The target is UPF0178 protein St703_19240.

Target sequence: MGSREPLTMKRKNTLFVDADACPVKEEILAIARSYDFEPVFVASYASYSADREGKWVFVDQRKEAADLYIVNHAHPCDIVVTQDIGLAGLLTNRHVYVLTIRGQIVSEQNVDMLLSRRYQAYRALNAGERIKGPKPFTRQHRKNFSDALINLLCRFDH

Starting binder sequence: SQEELDELALKFLGLYYKLWKNAKSPKVEIKFFKQARAFSKAIGNAEAIKELIKQAEELIKSQ

Co-folded model of the target and the binder:
């Protein structure tokens, strides 16, 4: 009787990964093995490889295809790993948790600020101002990501 | 039906998101993104979806 929790066991959260430019796939897979869940990697057919670990969904190469797959399949309390703040802006108002590759949780409370920063950086570029390139992805970023994901997953195991 | 309205809202969401992602300048097309977010927020709310569709039809009519 205690081993039957059908709603909790049947309602496992899905972790979707925007996989085409995700540098933390190995971290996700290692955490998935430890926490007994199956991430869903969403990628374009240009990234196809027959010998990949985990569940993969391949979509058309259009810019929006992976994002729209995730939007159409994510449910409340699911987790999405992406660098795309636009995608985050569609998900956070539906109670989907969005986590960046550097370990930042994007929420309904902070997504507008992040979108505003992106817009202002774009305006600066058009005005001829110097734009710094993205910072290198570091080992500390990988650790921050792993810690943030584990923290999110621990909330659901309680 | 709420399910039919939700599917229609997802179609509008997809249309506006595609327009925004394919725009030459995000600053010019921010209204497409705002519409995509509005439809996403409206999922599960029939009155919100109907109002958004009415607004979209009025915009098309005014072209």
């Amino acid at each position: 009787m205690g081993s039957r929790e059908p709603l909790t066991m049947k309602r496992k959260n899905t972790l979707f990964v925007d996989a085409d430019a995700c540098p933390v796939k190995e971290e996700i897979l290692a955490i998935a093995r430890s926490y007994d869940f199956e991430p869903v990697f969403v990628a374009s057919y240009a990234s196809y490889s027959a010998d990949r670990e985990g569940k993969w969904v391949f979509v058309d190469q259009r810019k929006e295809a992976a994002d729209l797959y995730i939007v159409n399949h994510a449910h409340p309390c699911d987790i999405v790993v992406t660098q795309d703040i636009g995608l985050a802006g569609l998900l956070t108002n539906r109670h989907v948790y969005v986590l960046t590759i550097r370990g930042q949780i994007v929420s309904e409370q902070n997504v507008d600020m992040l979108l505003s920063r992106r817009y202002q950086a774009y305006r600066a570029l058009n005005a001829g101002e110097r734009i710094k390139g993205p910072k290198p992805f570091t080992r500390q970023h990988r650790k921050n990501f792993s810690d943030a994901l584990i923290n999110l997953l621990c909330r659901f195991d309680h | 039906s709420q399910e039919e309205l939700d599917e229609l809202a997802l179609k509008f969401l997809g249309l506006y998101y595609k327009l925004w992602k394919n725009a030459k300048s995000p600053k010019v097309e921010i209204k497409f993104f705002k519409q995509a977010r509005a439809f996403s927020k409206a999922i599960g709310n029939a009155e919100a979806i109907k109002e958004l569709i009415k607004q979209a039809e009025e915009l098309i009519k005014s072209q």

Nothing here has been tested at the bench: the structures are computed, and each verdict on a replacement comes from how a structure prediction model rates the resulting interface.

## Trial 1: Ile43Leu

The first replacement, Ile43Leu, sits in a loop of the binder, and it ranks about the same as the starting design. The starting design therefore stays the reference. Ile43 rests against the target's Arg94. Leu43 makes only slight contact with Arg94 and the target's Val71. Elsewhere, the binder's Tyr17 gains a hydrogen bond to the target's Asp84, and the binder's Glu29 gains a salt bridge with the target's Arg118. Leucine and isoleucine are equally greasy and nearly the same size, which probably explains why so little changes.

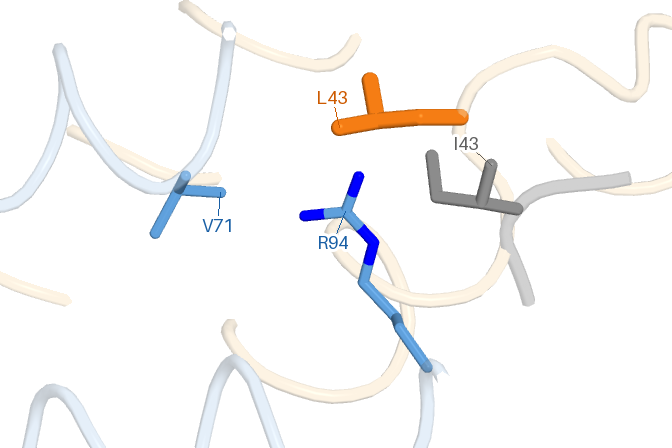
Ile43Leu, with the old side chain gray, the new one orange and the target's Val71 and Arg94 blue. Dashes in these pictures mark polar contacts in a single prediction; only those that persist from model to model count as bonds in the text.

## Trial 2: Ala36Phe

Ala36Phe, on the binder's helix 2, ranks worse than the reference, which is kept. Ala36 only grazes the target's Leu90, while Phe36 presses against both Gly86 and Leu90. That local gain comes with a shifted pose. On helix 1, Leu13 loses the target's Val71, and Tyr17 loses Asp67 and Leu68. Asp6, Ala9 and Leu10 pick up contacts with Leu68 or Glu64 instead. A likely reading is that a bulky ring is too large for this spot and displaces helix 1 from better contacts.

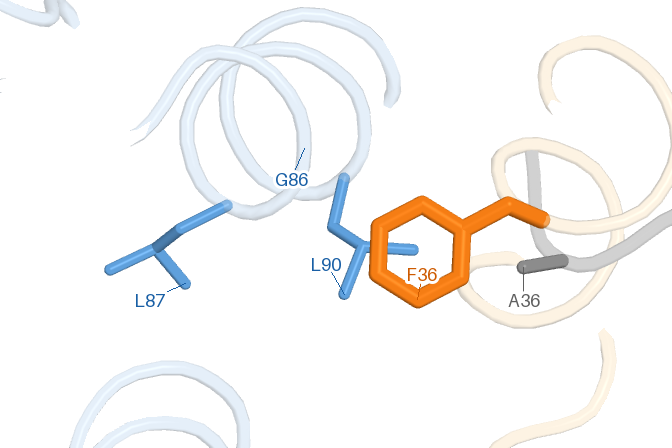
Ala36Phe, with the target's Gly86, Leu87 and Leu90 drawn.

## Trial 3: Leu10Glu, Lys27Gln, Phe33Tyr and Arg37Asn

Together, Leu10Glu on helix 1 and Lys27Gln, Phe33Tyr and Arg37Asn on helix 2 rank far worse, so the starting design remains the reference. In it, Leu10 lightly touches the target's Val71 and Asn72, and Lys27 has no steady contact. Phe33 packs against Gly86, Gly89 and Leu115. Arg37 does the most: it bonds to the backbone of Gly89, lies against Gly89 and Leu90, and forms a salt bridge with Asp112. The model no longer places the variant with confidence, so there are no new contacts to trust. Losing the positive charge that faces Asp112 may contribute, but the four replacements can't be separated.

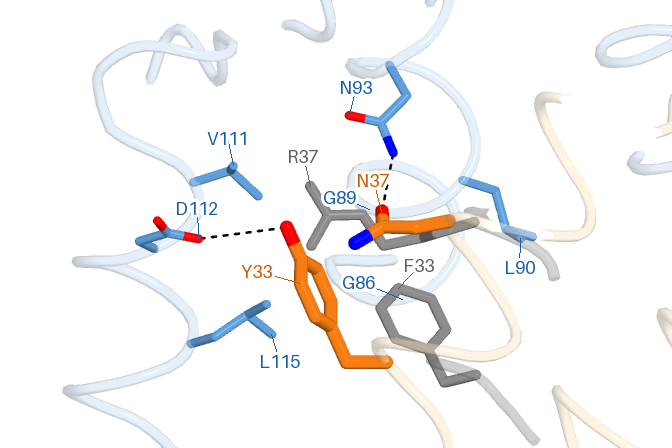
Phe33Tyr and Arg37Asn, with the target's Gly86, Gly89, Leu90, Asn93, Val111, Asp112 and Leu115 drawn.

## Trial 4: Leu10Glu, Leu13Phe, Gly14Ala and Lys18Ile

This set is all on helix 1: Leu10Glu, Leu13Phe, Gly14Ala and Lys18Ile. It is a far poorer predicted binder than the reference, which again stays. Before the change, Leu13 packs on the target's Val71, Lys18 lies along Glu64, and Leu10 and Gly14 make only light contact. Afterwards the predicted placement is too uncertain to interpret. A charged glutamate near greasy Val71 is one plausible problem, though nothing here isolates it from the other three.

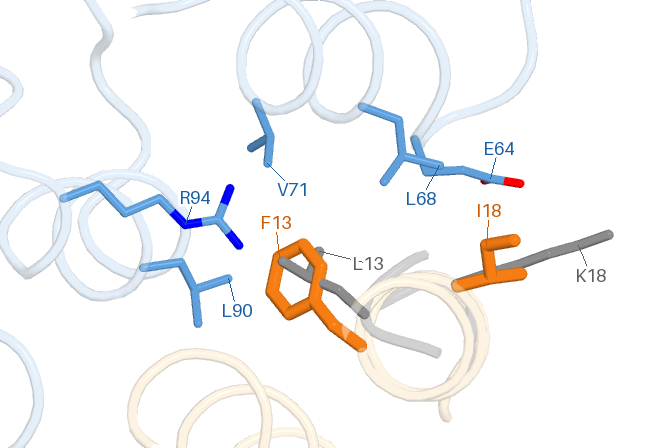
Leu13Phe and Lys18Ile, with the target's Glu64, Leu68, Val71, Leu90 and Arg94 drawn.

## Trial 5: Tyr17Leu

Tyr17Leu, in the middle of helix 1, ranks better and becomes the new reference. Tyr17 packs on the target's Glu64, Asp67, Leu68 and Leu90 and has a hydrogen bond to Asp67. Leu17 gives up that bond and the Leu68 contact, keeps the other three neighbors and adds Val71. Around it, Trp20 gains Leu90, Lys21 gains Glu64, and Glu29 gains its salt bridge with Arg118, while Arg37 loses a backbone hydrogen bond to Asn93. The inference is that a compact, greasy side chain suits the space beside Val71 and Leu90, enough to outweigh one lost hydrogen bond.

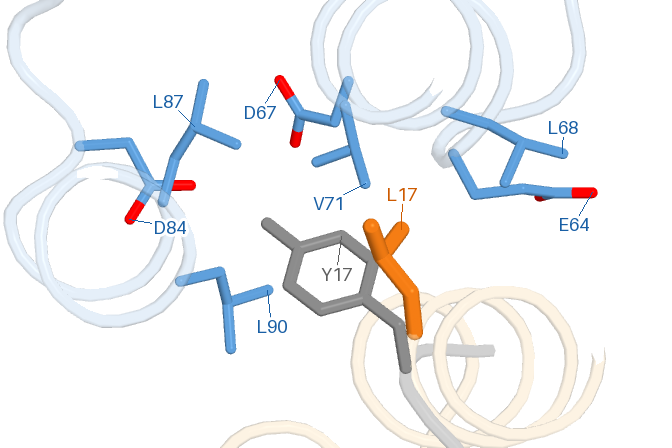
Tyr17Leu, with the target's Glu64, Asp67, Leu68, Val71, Asp84, Leu87 and Leu90 drawn.

## Trial 6: Leu17Phe

The same position changes again, to Leu17Phe, and this is predicted to weaken binding by a large margin. The Leu17 design remains the reference. Phe17 still reaches the target's Glu64, Asp67 and Leu90, but swaps Val71 for Leu68. Trp20 loses Leu90 and Lys21 loses Glu64, although Lys21 gains a backbone hydrogen bond to the target's Lys63. Phenylalanine is as greasy as leucine, so the size or flatness of its ring is the likelier trouble.

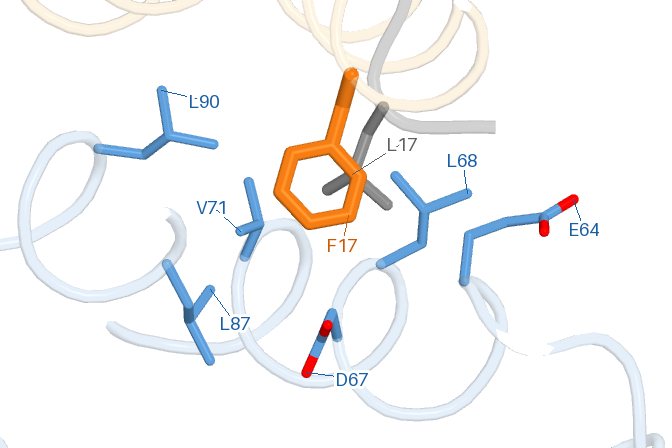
Leu17Phe, with the target's Glu64, Asp67, Leu68, Val71, Leu87 and Leu90 drawn.

## Trial 7: Lys21Ala, Arg37Met, Ser40Asn and Lys41Glu

Lys21Ala on helix 1 joins Arg37Met, Ser40Asn and Lys41Glu on helix 2, and the combination ranks far worse. The reference is unchanged. In it, Lys21 forms salt bridges with the target's Asp67 and Asp84, and Arg37 forms one with Asp112. Ser40 hydrogen-bonds to the backbone of Leu90 and to Asn93, and Lys41 packs on Asn93. The variant has no reliable placement. Two of the replacements remove positive charges that face target aspartates, which is a reasonable suspect but not a proven one.

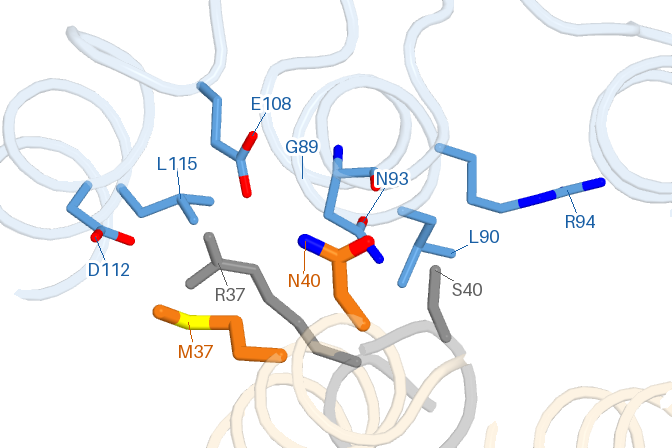
Arg37Met and Ser40Asn, the variant laid onto the earlier design's pose, with the target's Gly89, Leu90, Asn93, Arg94, Glu108, Asp112 and Leu115 drawn.

## Trial 8: Leu17Tyr, Pro26Val, Glu29Ala and Phe33Trp

Leu17Tyr on helix 1, with Pro26Val, Glu29Ala and Phe33Trp on helix 2, gives a poorer predicted binder than the reference, which carries on. Tyr17 regains a hydrogen bond to the target's Asp67 but loses Val71 and Leu90. Val26 trades Asn126 for Ser116 and Tyr119. Ala29 can no longer pair with Arg118 and rests on Leu115. Trp33 leaves Gly86, Leu90 and Leu115 for Ala88, Gly89 and Val111. The pose shifts as well, costing Leu13 its contact with Val71 and Trp20 its contact with Leu90. Trp33's extra bulk may drive some of this, but the blame is shared among four changes.

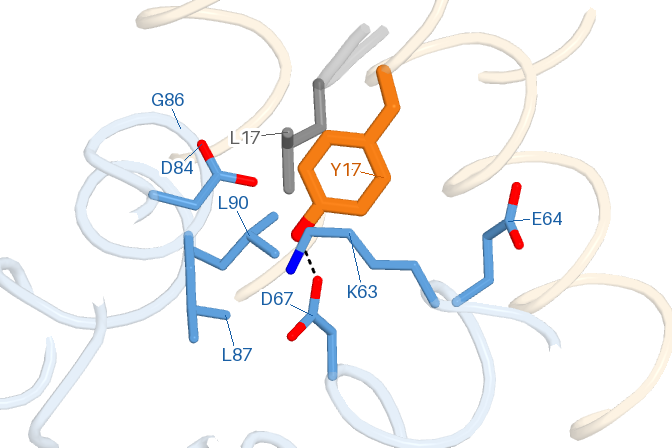
Leu17Tyr, the old binder laid onto the new pose, with the target's Lys63, Glu64, Asp67, Asp84, Gly86, Leu87 and Leu90 drawn.

## Trial 9: Lys21Asn, Pro26Val, Arg37Lys and Lys41Thr

With Lys21Asn on helix 1 and Pro26Val, Arg37Lys and Lys41Thr on helix 2, the design ranks far worse, and the reference holds. Lys21 and Arg37 are the binder residues paired with the target's Asp67, Asp84 and Asp112, while Pro26 and Lys41 touch Asn126 and Asn93. No dependable pose comes back. Asn21 carries no charge to offer the aspartates, a possible cause. Lys37 does keep its charge, so charge at position 37 can't be the whole story.

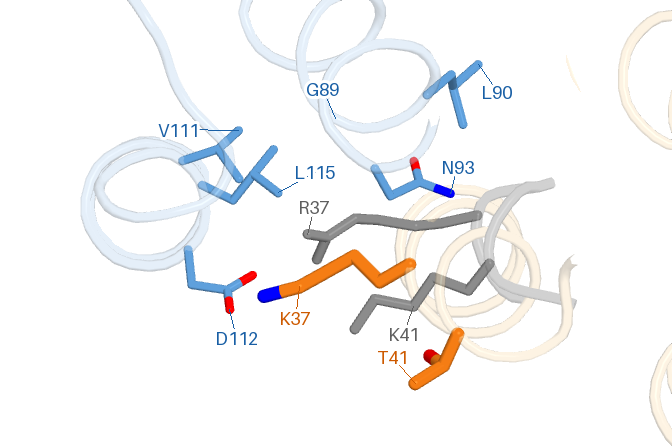
Arg37Lys and Lys41Thr, the variant laid onto the earlier design's pose, with the target's Gly89, Leu90, Asn93, Val111, Asp112 and Leu115 drawn.

## Trial 10: Phe33Ile

Phe33Ile is a single replacement on helix 2, and it ranks far worse than the reference, which stays in place. Phe33 sits against the target's Gly86, Leu90 and Leu115. With Ile33 the model loses confidence in where the binder goes. Because isoleucine is also greasy, the loss probably reflects the missing aromatic ring rather than polarity.

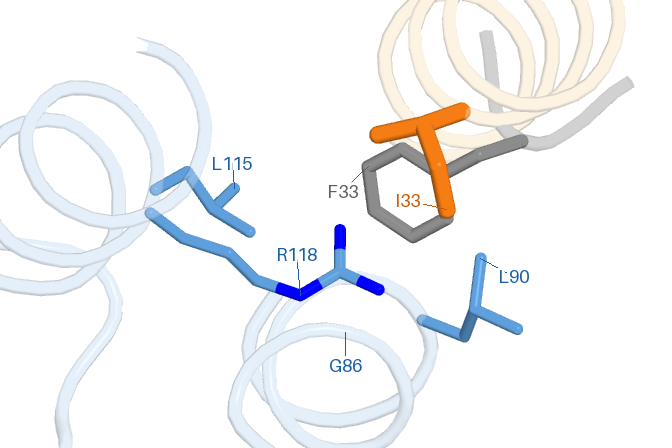
Phe33Ile, the variant laid onto the earlier design's pose, with the target's Gly86, Leu90, Leu115 and Arg118 drawn.

## Trial 11: Leu10Met, Leu13His, Glu29Ala and Ile43Glu

This trial combines Leu10Met and Leu13His on helix 1, Glu29Ala on helix 2 and Ile43Glu in the loop. It is predicted to weaken binding greatly, so the reference does not move. Leu13 packs on the target's Val71, and Glu29 pairs with Arg118 and touches Tyr122. Leu10 and Ile43 make only slight contacts. The variant's placement can't be trusted. Polar histidine is a doubtful partner for Val71, and alanine cannot pair with Arg118, but neither effect is isolated.

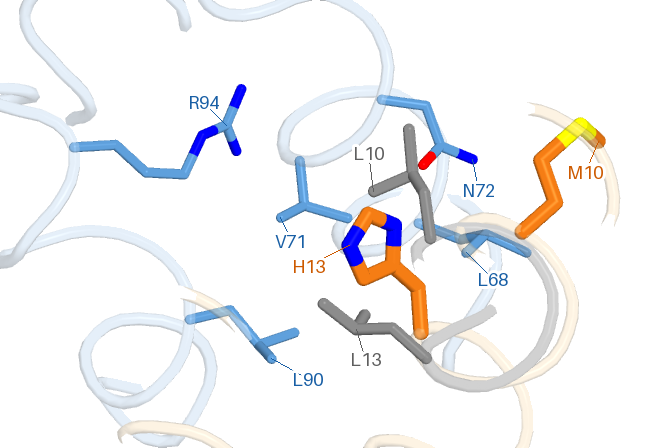
Leu10Met and Leu13His, with the target's Leu68, Val71, Asn72, Leu90 and Arg94 drawn.

## Trial 12: Phe33Leu

Phe33Leu returns to helix 2 alone and ranks far worse, leaving the reference as it was. The contacts at stake are again the target's Gly86, Leu90 and Leu115, and again no confident placement replaces them. Leucine is as greasy as isoleucine but branched differently, so the likely common factor is the absence of a ring.

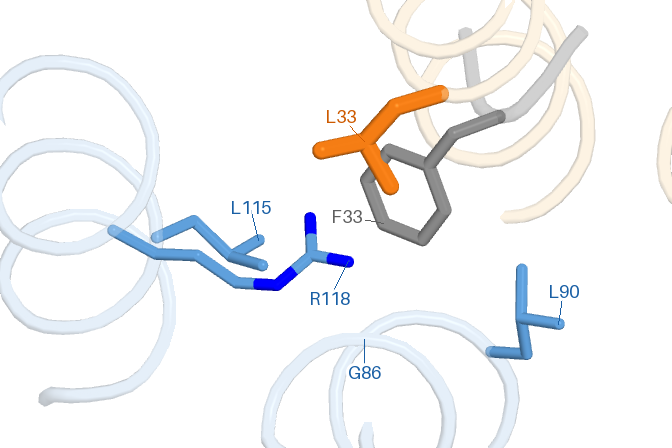
Phe33Leu, the variant laid onto the earlier design's pose, with the target's Gly86, Leu90, Leu115 and Arg118 drawn.

## Trial 13: Lys18Ile, Pro26Gln, Lys27Asp and Val28Leu

Lys18Ile on helix 1, together with Pro26Gln, Lys27Asp and Val28Leu on helix 2, makes a better predicted binder. This design becomes the reference. Ile18 keeps the target's Glu64 and adds Leu68, while Gln26 moves from Asn126 to Tyr122. Positions 27 and 28 have no steady target contact before or after. Greasy Ile18 meeting Leu68 is a sensible partial explanation, but the gain belongs to the set. Lys18Ile was also part of the failed group in trial 4.

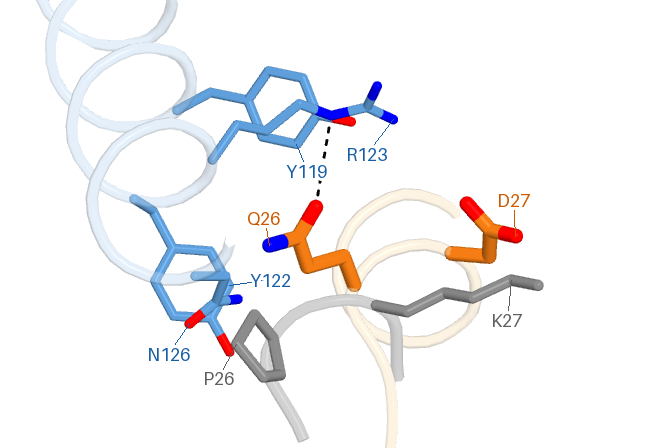
Pro26Gln and Lys27Asp, with the target's Tyr119, Tyr122, Arg123 and Asn126 drawn.

## Trial 14: Lys34Arg

Lys34Arg, on helix 2, ranks worse, and the trial 13 design remains the reference. Neither side chain has steady contact with the target, and both are positively charged. The one listed change is elsewhere: Glu29 loses its salt bridge with the target's Arg118. The contacts don't show why a replacement at position 34 would cause that.

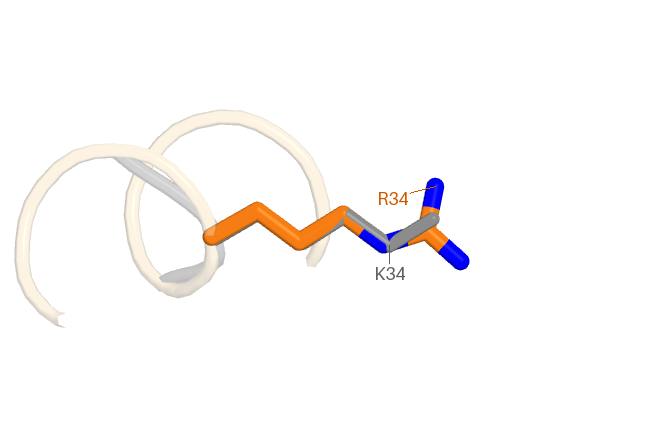
Lys34Arg, with no target residue close enough to be drawn.

## Trial 15: Leu17Tyr

Leu17Tyr, now alone on helix 1, ranks far worse than the reference, which is kept. Tyr17 packs on the target's Glu64, Asp67, Leu68 and Leu90 and hydrogen-bonds to Asp67, but Val71 is lost. Leu13 and Trp20 both lose Leu90, Ile18 loses Glu64, and Lys21 ends up near the like-charged Arg118. As with Phe17, the larger aromatic side chain seems to disturb its neighbors, and the added hydrogen bond doesn't compensate.

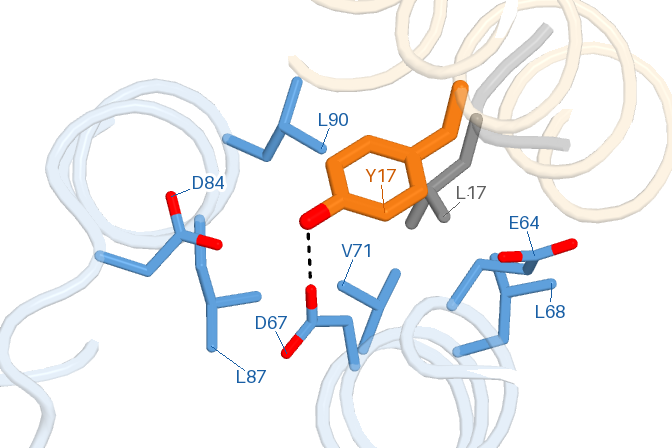
Leu17Tyr, with the target's Glu64, Asp67, Leu68, Val71, Asp84, Leu87 and Leu90 drawn.

## Trial 16: Leu13Ala, Gly14Arg, Ile30His and Phe33Met

Leu13Ala and Gly14Arg on helix 1, plus Ile30His and Phe33Met on helix 2, rank far worse, and the reference stands. Leu13 packs on the target's Val71 and Leu90, but Ala13 reaches neither. Arg14 settles on Leu68, His30 loses Tyr119, and Met33 keeps only Leu115. The pose shifts, and Leu17 loses Asp67 and Val71. Several greasy contacts shrink at once, which fits the result without singling out a culprit.

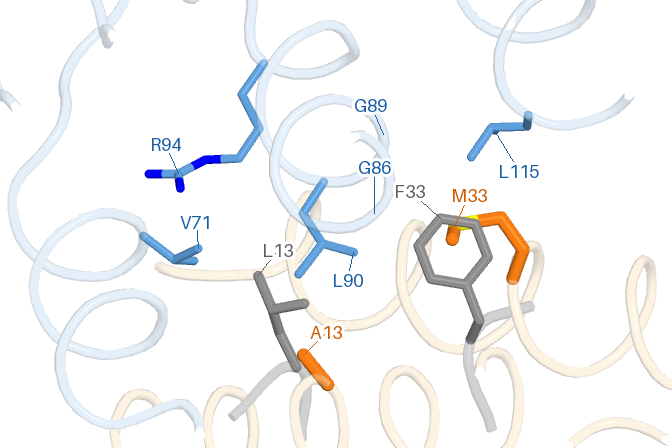
Leu13Ala and Phe33Met, with the target's Val71, Gly86, Gly89, Leu90, Arg94 and Leu115 drawn.

## Trial 17: Ser40Gly

Ser40Gly, near the end of helix 2, ranks about the same, so the reference is retained. Ser40 hydrogen-bonds to the backbone of the target's Leu90 and to Asn93. Gly40 has no side chain to do this and only brushes Asn93 and Arg94. Arg37 gains a backbone hydrogen bond to Asn93, which may partly compensate. Glu29 also loses its salt bridge with Arg118 here, so that loss alone need not lower the ranking.

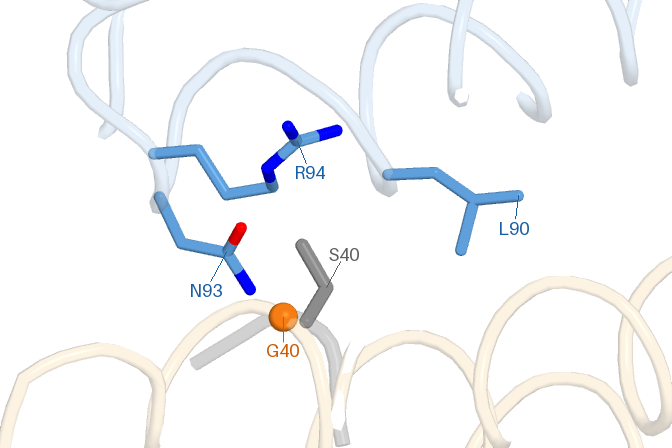
Ser40Gly, with the target's Leu90, Asn93 and Arg94 drawn.

## Trial 18: Lys21Arg

Lys21Arg, on helix 1, ranks worse than the reference, which is not replaced. Lys21 forms salt bridges with the target's Asp67 and Asp84. Arg21 pairs with Glu64 and Asp67 instead, and lies close to the like-charged Lys63. The pose shifts: Leu17 loses Asp67 and Val71, and Ile18 loses Leu68, while Leu13 gains Leu68 and Gln26 gains Tyr119. Arginine's larger size may be what upsets the fit, since the charge is the same.

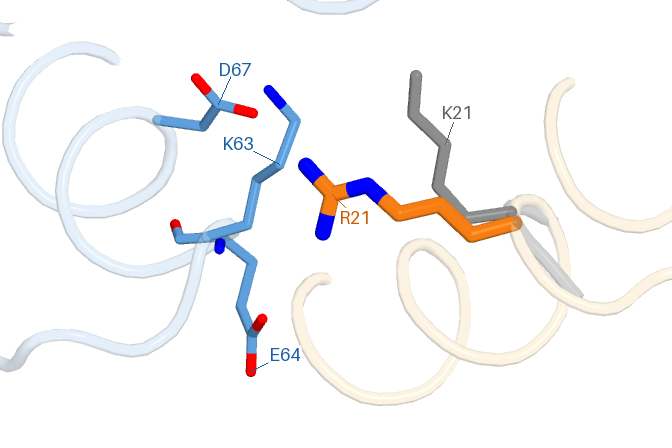
Lys21Arg, the old binder laid onto the new pose, with the target's Lys63, Glu64 and Asp67 drawn.

## The overall best and what this target wants

The best design overall is the one from trial 13, which ranks far better than the start. It carries Tyr17Leu, Lys18Ile, Pro26Gln, Lys27Asp and Val28Leu.

Final binder sequence: SQEELDELALKFLGLYLILWKNAKSQDLEIKFFKQARAFSKAIGNAEAIKELIKQAEELIKSQ

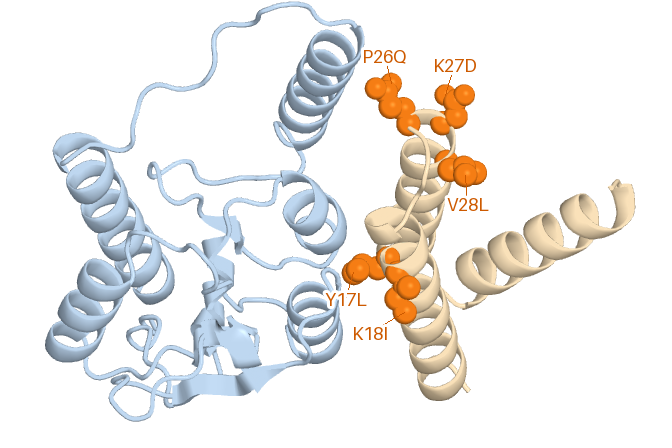
The whole final complex, with the target pale blue, the binder pale orange and the side chains that differ from the start shown as orange spheres.

The predictions favor a greasy core with positive charges around it. At binder position 17, they favor leucine against the target's Val71 and Leu90; tyrosine and phenylalanine each rank far worse when tested alone. Position 33 favors phenylalanine against Gly86, Leu90 and Leu115. Isoleucine and leucine fail there on their own, and tyrosine, tryptophan and methionine appear only in groups that rank lower. Position 36 is best kept small, since phenylalanine shifts the pose.

Position 21 favors lysine, facing Asp67 and Asp84. Arginine ranks worse even with the same charge, while alanine and asparagine occur only in failed groups. Arg37, beside Asp112 and Gly89, looks worth keeping, as does Leu13 on Val71 and Leu90, but their replacements were never tested alone. Isoleucine at position 18 is promising beside Leu68, though it appears in both a better group and a far worse one.

Positions 40 and 43 look more forgiving: Ser40Gly and Ile43Leu each leave the ranking about level. Position 34 is a reminder that a residue without target contact can still matter. On these predictions, the things to avoid are large rings at 17 or 36, loss of the ring at 33, and trading a well-fitted greasy contact for a single extra hydrogen bond.